# Mutating a nanobody against a MIP18 family-like protein

A lone tryptophan stood out in this binding site, on a short helical stretch in a patch rich in methionines. The target was a MIP18 family-like domain-containing protein from candidate phyla bacteria, and the binder was a 118-residue nanobody.

Target sequence: MRTEEEVIEILQMIIDPEVAMDIWTLGLVRKINIIDEKNICFVITYTSQMCPAGPAIQEAIRNEMLNIGFEHATIEVTFDPPWTMPEALKTMMGL

Starting nanobody: EVQLQASGGGLVQPGGSLRLSCAASGITVETYFMSWYRQAPGKQREVVATIFGGDRIRYQDSVEGRFTISRDMAKNTVYLQMNSLKPEDTAVYFCNALRIGPDLEEYWGQGTQVTVSS

The predicted pose of the binder on its target:
């Protein structure tokens, strides 16, 4: 059974092109639920409600989950609460 | 268990060079912000250099041009090449790993002493 750590490492390969940073570090992934060996669910958000990269980010998540052996990857998108940049990321980037 | 093993400190004359190493286990250096910090006696610990994602590198102003942070993915190790050392660089140097996300994950290595003295 895949671990949450293995999933997080893969999520760090998926880049939000609008910010040029991976979706995990940006805090776009709000929940990971590994249900069993074949099924995984995510709750994610975007930097804005009209994110043009949204469909590509979802497709990348699904494809990477299939590549590591899941058969189903369900993605819920929420904007409640709205996204804000993580404070530690602001610090590391000098903002 | 996550471990960061810092080494490579020592005594060196002004103008000399040292290379610090931070060998990591329990994490992959690729997915963490990897930093070198230093703490001189009686002073607060301060960040010296940070590397993330291979191409995101930041230096403290006082070391830029003299220090180079790098990593070797095969050895899961981060380096700090310190050139043109000055007495002001005398400190204990610490390796730090930080993963940002919905929750922070932070790990510290043991320090390695760097002393720059004639």
């Amino acid at each position: 059974m895949r671990t949450e750590e293995e999933v997080i490492e893969i999520l760090q390969m998926i880049i939000d092109p609008e910010v040029a940073m991976d979706i995990w570090t940006l805090g776009l992934v709000r929940k990971i639920n590994i249900i069993d060996e074949k099924n995984i669910c995510f709750v994610i958000t975007y930097t804005s409600q009209m994110c043009p990269a949204g469909p590509a980010i979802q497709e990348a998540i699904r494809n990477e989950m299939l590549n590591i052996g899941f058969e189903h990857a369900t993605i819920e998108v929420t904007f409640d609460p709205p996204w804000t940049m993580p404070e530690a990321l602001k610090t590391m980037m000098g903002l | 268990e996550v471990q960061l093993q810092a080494s490579g400190g020592g005594l060196v004359q002004p103008g000399g060079s040292l290379r610090l190493s931070c060998a990591a286990s329990g994490i992959t250096v690729e997915t963490y912000f990897m930093s070198w910090y230093r703490q001189a006696p009686g002073k607060q610990r301060e960040v010296v250099a940070t590397i993330f994602g291979g191409d995101r590198i930041r230096y403290q102003d006082s070391v830029e041009g003299r220090f180079t942070i790098s990593r070797d993915m095969a050895k899961n190790t981060v380096y700090l090449q310190m050139n043109s050392l000055k007495p002001e660089d005398t400190a204990v140097y610490f390796c730090n790993a930080l993963r940002i996300g919905p929750d922070l994950e932070e790990y510290w290595g043991q320090g390695t002493q760097v002393t720059v003295s004639s």

All structures and outcomes here were computed rather than measured, with each effect judged by comparing predicted interfaces. Numbering is sequential along each chain and follows no antibody scheme. Mutations always refer to the binder.

## Candidate 1: F52I/I100L

Once F52I/I100L was introduced, the nanobody became a far weaker predicted binder than the start. F52 in CDR2 had rested on target M21. I100 in CDR3 had made a backbone hydrogen bond to target W24 and nestled among T25, P86, A88, L89 and M92. The candidate could not be placed reliably. Both replacements were hydrophobic, so shape may have been the problem.

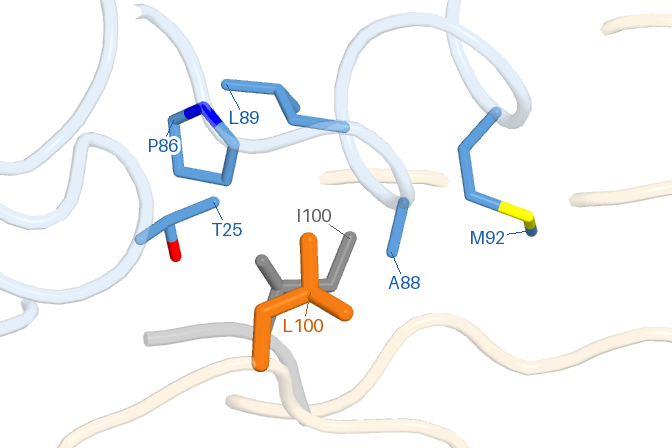
I100L overlaid on the earlier pose, with the old side chain gray, the new one orange and target T25, P86, A88, L89 and M92 blue. In every panel, a dashed line is a polar contact in that particular model; a bond that most other predictions lack is treated as absent in the text.

## Candidate 2: R58K/G101L

For R58K/G101L, the direction of predicted binding was steeply downward. R58 in CDR2 had hydrogen-bonded to the backbone of target M92 and leaned on M93, while G101 in CDR3 had grazed target W24 and T25. No dependable pose emerged. Lysine has fewer hydrogen-bonding options than arginine, and leucine restricts a loop more than glycine, so either could have hurt.

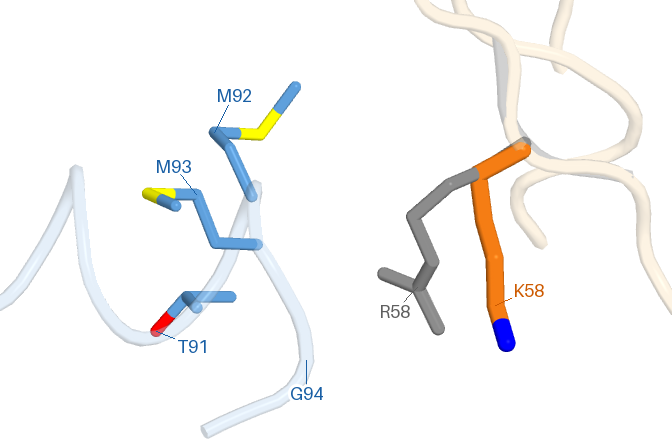
R58K superposed on the earlier pose beside target T91, M92, M93 and G94.

## Candidate 3: R56Y/R99K/G101P

R56Y/R99K/G101P greatly weakened modelled binding. R56 in CDR2 had hydrogen-bonded to the backbone of target A20 and touched M21. R99 in CDR3 had formed a salt bridge with target E5 and lain against I8, Q12 and W24. The new pose was too uncertain to show what became of these contacts, and the start remained the current lead.

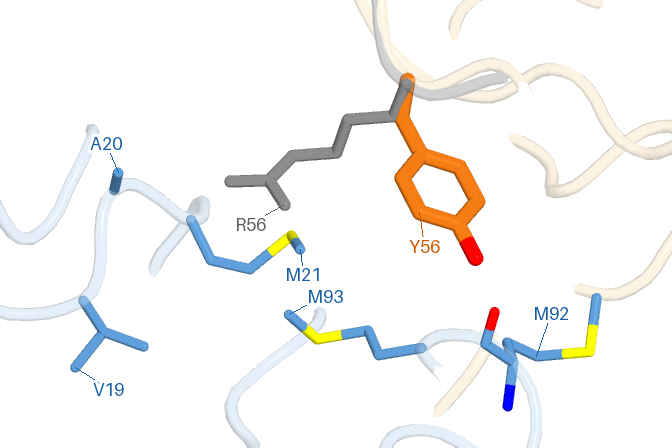
R56Y placed on the earlier pose near target V19, A20 and M21.

## Candidate 4: Y32R/F52Y

With Y32R/F52Y in place, the nanobody became a tighter binder in the prediction. Y52 kept the contact with target M21 and added hydrogen bonds to Q12, D22 and T25, polar neighbours well suited to a hydroxyl. Position 32 in CDR1 only brushed target E5, before and after. The contacts pointed to the tyrosine, but neither mutation was tested alone. Both were carried forward in the current lead.

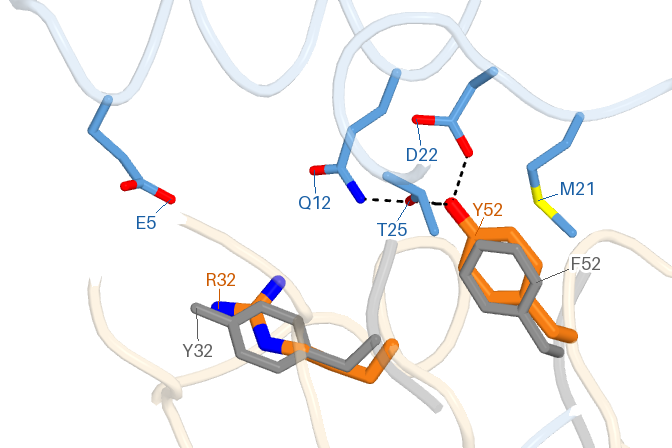
F52Y and Y32R with target E5, Q12, M21, D22 and T25.

## Candidate 5: R32K/Y52E/L98A

R32K/Y52E/L98A sent predicted binding sharply down from the current lead, leaving no trustworthy pose. Glutamate replaced the ring that had bonded to target Q12, D22 and T25, and its charge may have been repelled by D22. Alanine removed most of the CDR3 side chain that had met target M92, whereas binder R32 had little contact to lose.

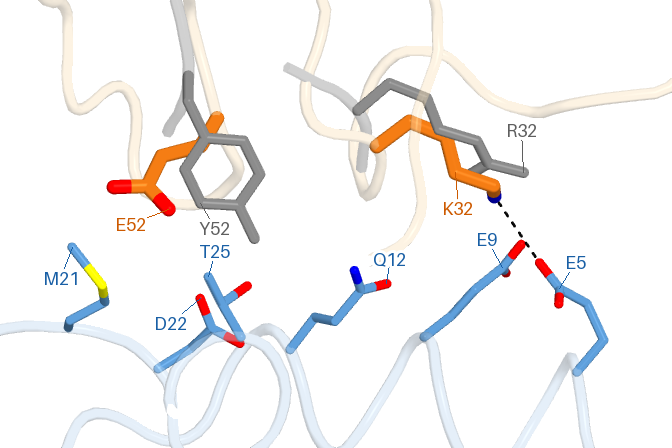
Y52E and R32K with target E5, Q12, M21, D22 and T25.

## Candidate 6: Y52P/R58Y/P102R

Y52P/R58Y/P102R severely reduced computed binding. Besides removing the hydrogen-bonding tyrosine, it changed the residues lying against target M93 (binder R58) and target W24 (binder P102). The placement was unreliable, but adding a proline to CDR2 while taking one from CDR3 could have reshaped both loops.

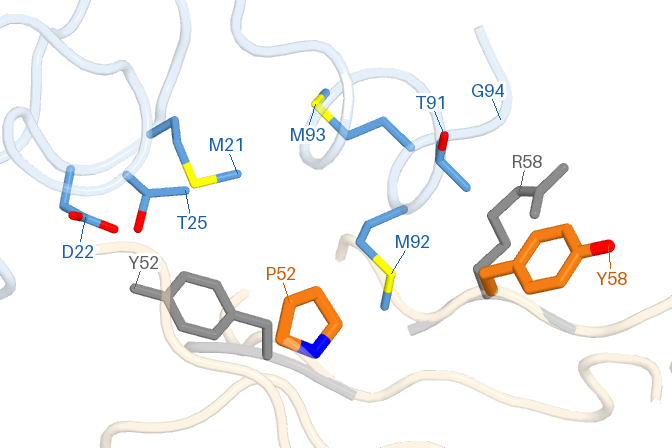
Y52P and R58Y overlaid on the earlier pose near target M21, D22, T25 and M93.

## Candidate 7: E30I/R99M/I100V

Once E30I/R99M/I100V went in, the nanobody was expected to bind far more weakly, and it found no convincing pose. E30 in CDR1 had made no lasting contact. Methionine could not reproduce the salt bridge from R99 to target E5, and valine offered less bulk to the surface around target P86 and L89. Either loss may have contributed.

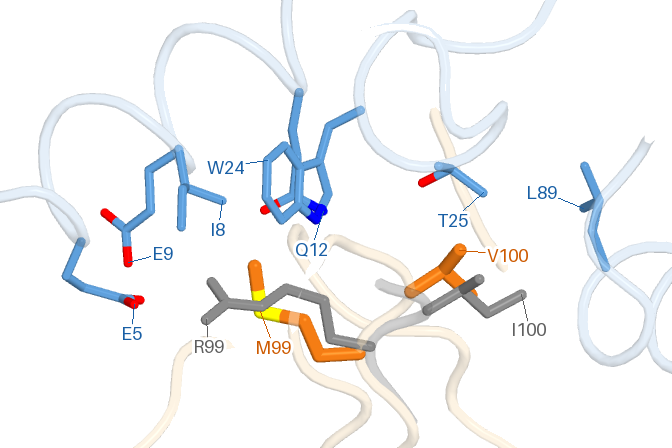
I100V and R99M superposed on the earlier pose with target E5, I8, Q12, W24 and L89.

## Candidate 8: Y52F/I57L/R99P

For Y52F/I57L/R99P, predicted affinity moved a long way down, with the pose unresolved. Phenylalanine lacked the hydroxyl of Y52, and proline lacked the charge that had paired R99 with target E5. Proline may also have distorted CDR3. I57 in CDR2 had no consistent target partner.

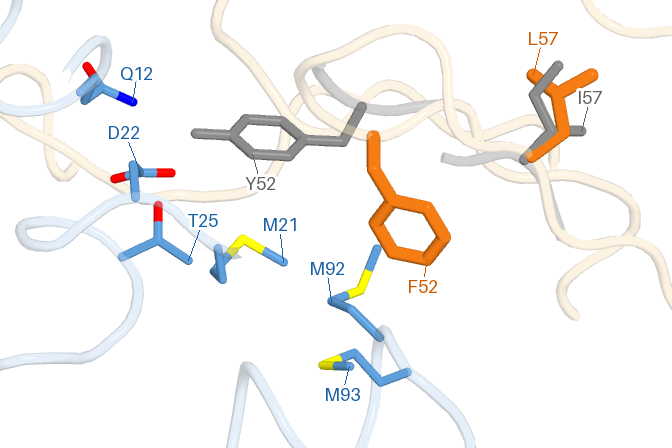
Y52F and I57L placed on the earlier pose with target Q12, M21, D22 and T25.

## Candidate 9: S35Y/Y52R

S35Y/Y52R weakened modelled binding by a wide margin. S35, at the end of CDR1, had only skimmed target M92, and a tyrosine may have been too large there. R52 could in principle have paired with target D22, but no credible pose supported that idea.

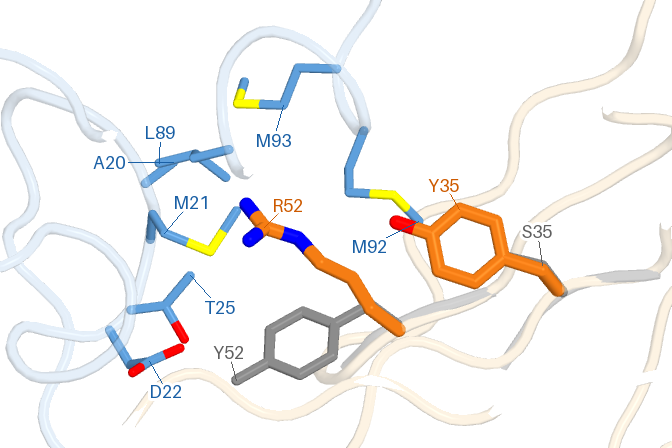
Y52R and S35Y overlaid on the earlier pose near target M21, D22, T25 and M92.

## Candidate 10: E30S/F33V/Y52F

After E30S/F33V/Y52F, the nanobody became a tighter predicted binder, and its pose shifted. In CDR1, S30 gained a backbone hydrogen bond to target Q12, while V33 kept target T25 but let go of M92. The restored F52 gave up the tyrosine's hydrogen bonds and settled against target M21, L89, M92 and M93. Flexible, nonpolar methionines fit well around an aromatic ring.

Elsewhere, binder T31 traded target Q12 for I8 and a backbone hydrogen bond to W24. Framework V47 reached target T91, and binder R56 lost its bond to target A20. Shrinking position 33 plausibly made room for F52 among the methionines, although the mutations were not separated. This became the current lead, with R32 retained.

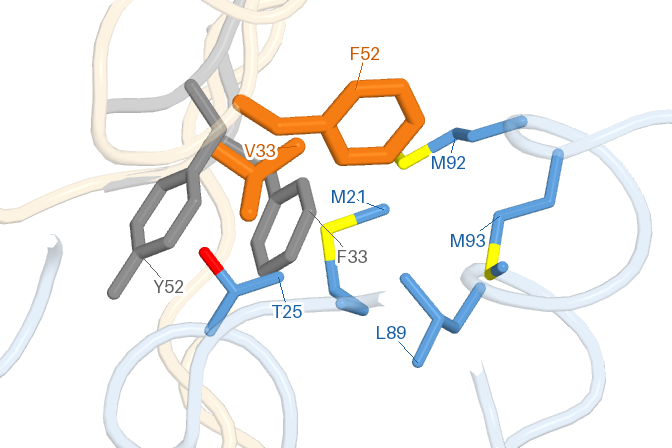
Y52F and F33V, with the old binder laid onto the new pose, beside target M21, T25, L89, M92 and M93.

## Candidate 11: T28N/S30E/I100L

With T28N/S30E/I100L, predicted binding went down, and the pose moved again. Position 28 in CDR1 left target E5, and E30 touched target M13 instead of bonding to Q12. I100 had covered target L26, G27, P86 and L89; leucine kept only L89, adding M92 and a backbone hydrogen bond to W24. Binder T31 swung back to target Q12, suggesting a partial return to the older arrangement.

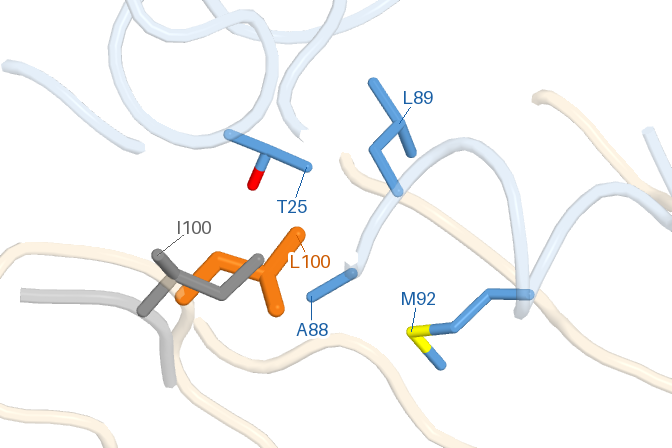
I100L, with the old binder laid onto the new pose, near target T25, A88, L89 and M92.

## Candidate 12: T28M/V33F

T28M/V33F cut computed binding heavily, even though both side chains gained partners. M28 added target E9, and F33 added target A88, L89 and M92. However, binder T31 lost its bond to target W24, binder V47 left target T91, and binder F52 left target M21. The larger residues may have made their contacts at their neighbours' expense.

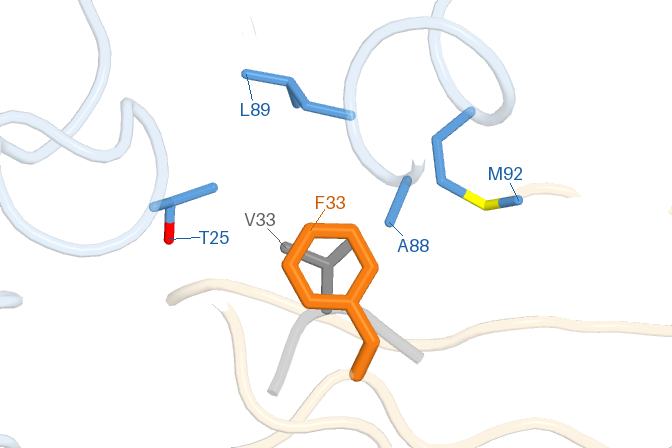
V33F with target T25, A88, L89 and M92.

## Candidate 13: T31F/G53Y

Once it carried T31F/G53Y, the nanobody was predicted to bind much more weakly. T31 had engaged target I8 and W24, whereas F31 merely grazed target E9. In CDR2, Y53 lay against target Q12 and D22 but lost the glycine's backbone hydrogen bond to target T25. The rings probably obstructed the close approach that backbone bonds need.

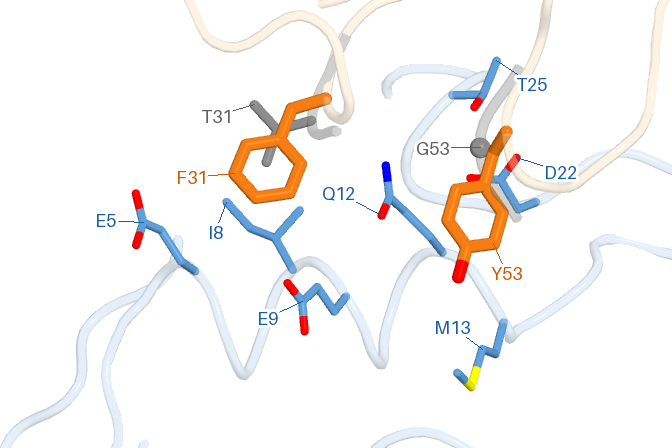
G53Y and T31F with target I8, E9, Q12, D22 and T25.

## Candidate 14: L98V/I100Y

L98V/I100Y drove expected binding far downward. L98 had reached target A88 and M92, but the shorter valine held no stable contact. Y100 kept target P86 and L89 while losing L26 and G27, and binder F52 slipped off target M93. A poorer fit across this hydrophobic surface was a likely cause.

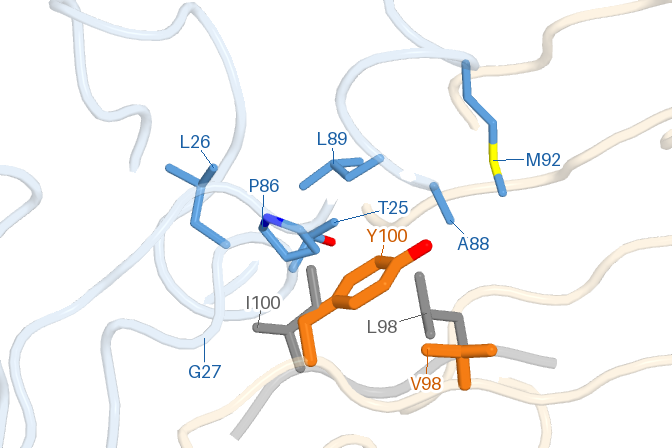
I100Y and L98V with target L26, G27, P86, A88, L89 and M92.

## Candidate 15: F52L/I100V

F52L/I100V weakened predicted binding. V100 kept all of the isoleucine's partners. L52 touched target M21 and T25 but no longer L89, M92 or M93, and new contacts from binder V33, V47 and R58 apparently did not compensate. The missing ring was the likelier cause, though it was not isolated.

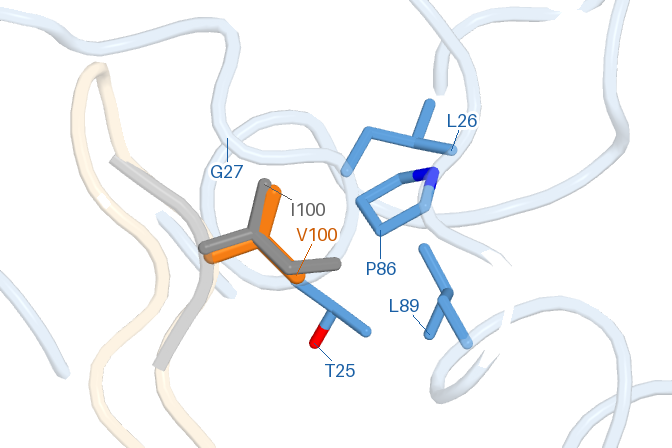
I100V with target T25, L26, G27, P86 and L89.

## Candidate 16: T28I/G53A/R58K

With T28I/G53A/R58K introduced, the nanobody became a far weaker binder in the model. I28 still met target E5. A53 touched target Q12 but lost the backbone bond to T25, and K58 stayed against target M93 without bonding to its backbone. These lost hydrogen bonds may explain why modest mutations cost so much.

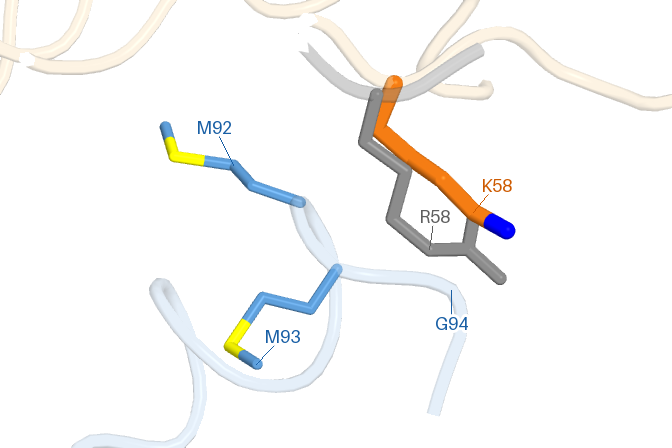
R58K with target M92, M93 and G94.

## Candidate 17: F52I/G54E/R58K

For F52I/G54E/R58K, predicted binding fell steeply, and no reliable pose remained. The candidate lacked both the ring among the target's methionines and the arginine bonded to target M93. It also put a charge at CDR2 position 54, which had only brushed target Q12 and M13. Any of these could have mattered.

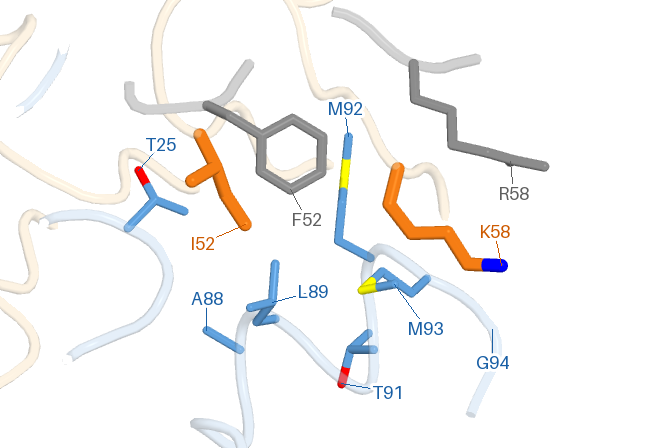
F52I and R58K with target T25, L89, M92 and M93.

## The final design: E30S/Y32R/F33V

Candidate 10 was the best overall, with a confidently modelled interface and far better predicted binding than the start. Position 52 had returned to phenylalanine, so all the net mutations lay in CDR1.

Final sequence: EVQLQASGGGLVQPGGSLRLSCAASGITVSTRVMSWYRQAPGKQREVVATIFGGDRIRYQDSVEGRFTISRDMAKNTVYLQMNSLKPEDTAVYFCNALRIGPDLEEYWGQGTQVTVSS

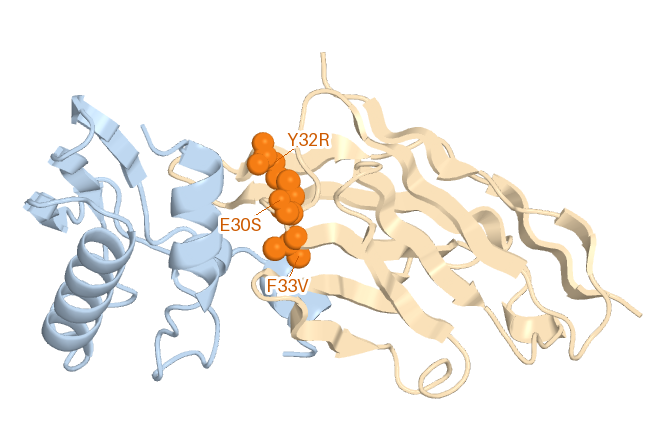
The final complex, with the target pale blue, the binder pale orange and the E30S/Y32R/F33V side chains as orange spheres.

## What this target wants from a binder

The predictions favored a hydrophobic centre: an aromatic F52 against target M21, L89, M92 and M93, an aliphatic L98 on target A88 and M92, and a branched I100 on target L26, G27, P86 and L89. In the final pose these came with a compact valine at binder position 33.

Around that centre, they favored small residues making backbone hydrogen bonds, with binder S30, T31 and G53 meeting target Q12, W24 and T25, respectively. Arginines completed the interface: R56 paired with target D22, R58 bonded to the backbone of target M93, and R99 lay on target W24. The contacts did not explain any benefit from binder R32.

Because mutations always came in groups, the warnings are inferences. The predictions argued against extra bulk at binder positions 31 and 53, a ring restored at 33, nonaromatic residues at 52, shorter side chains at 98, and replacing R58, R99 or I100, even with close chemical relatives.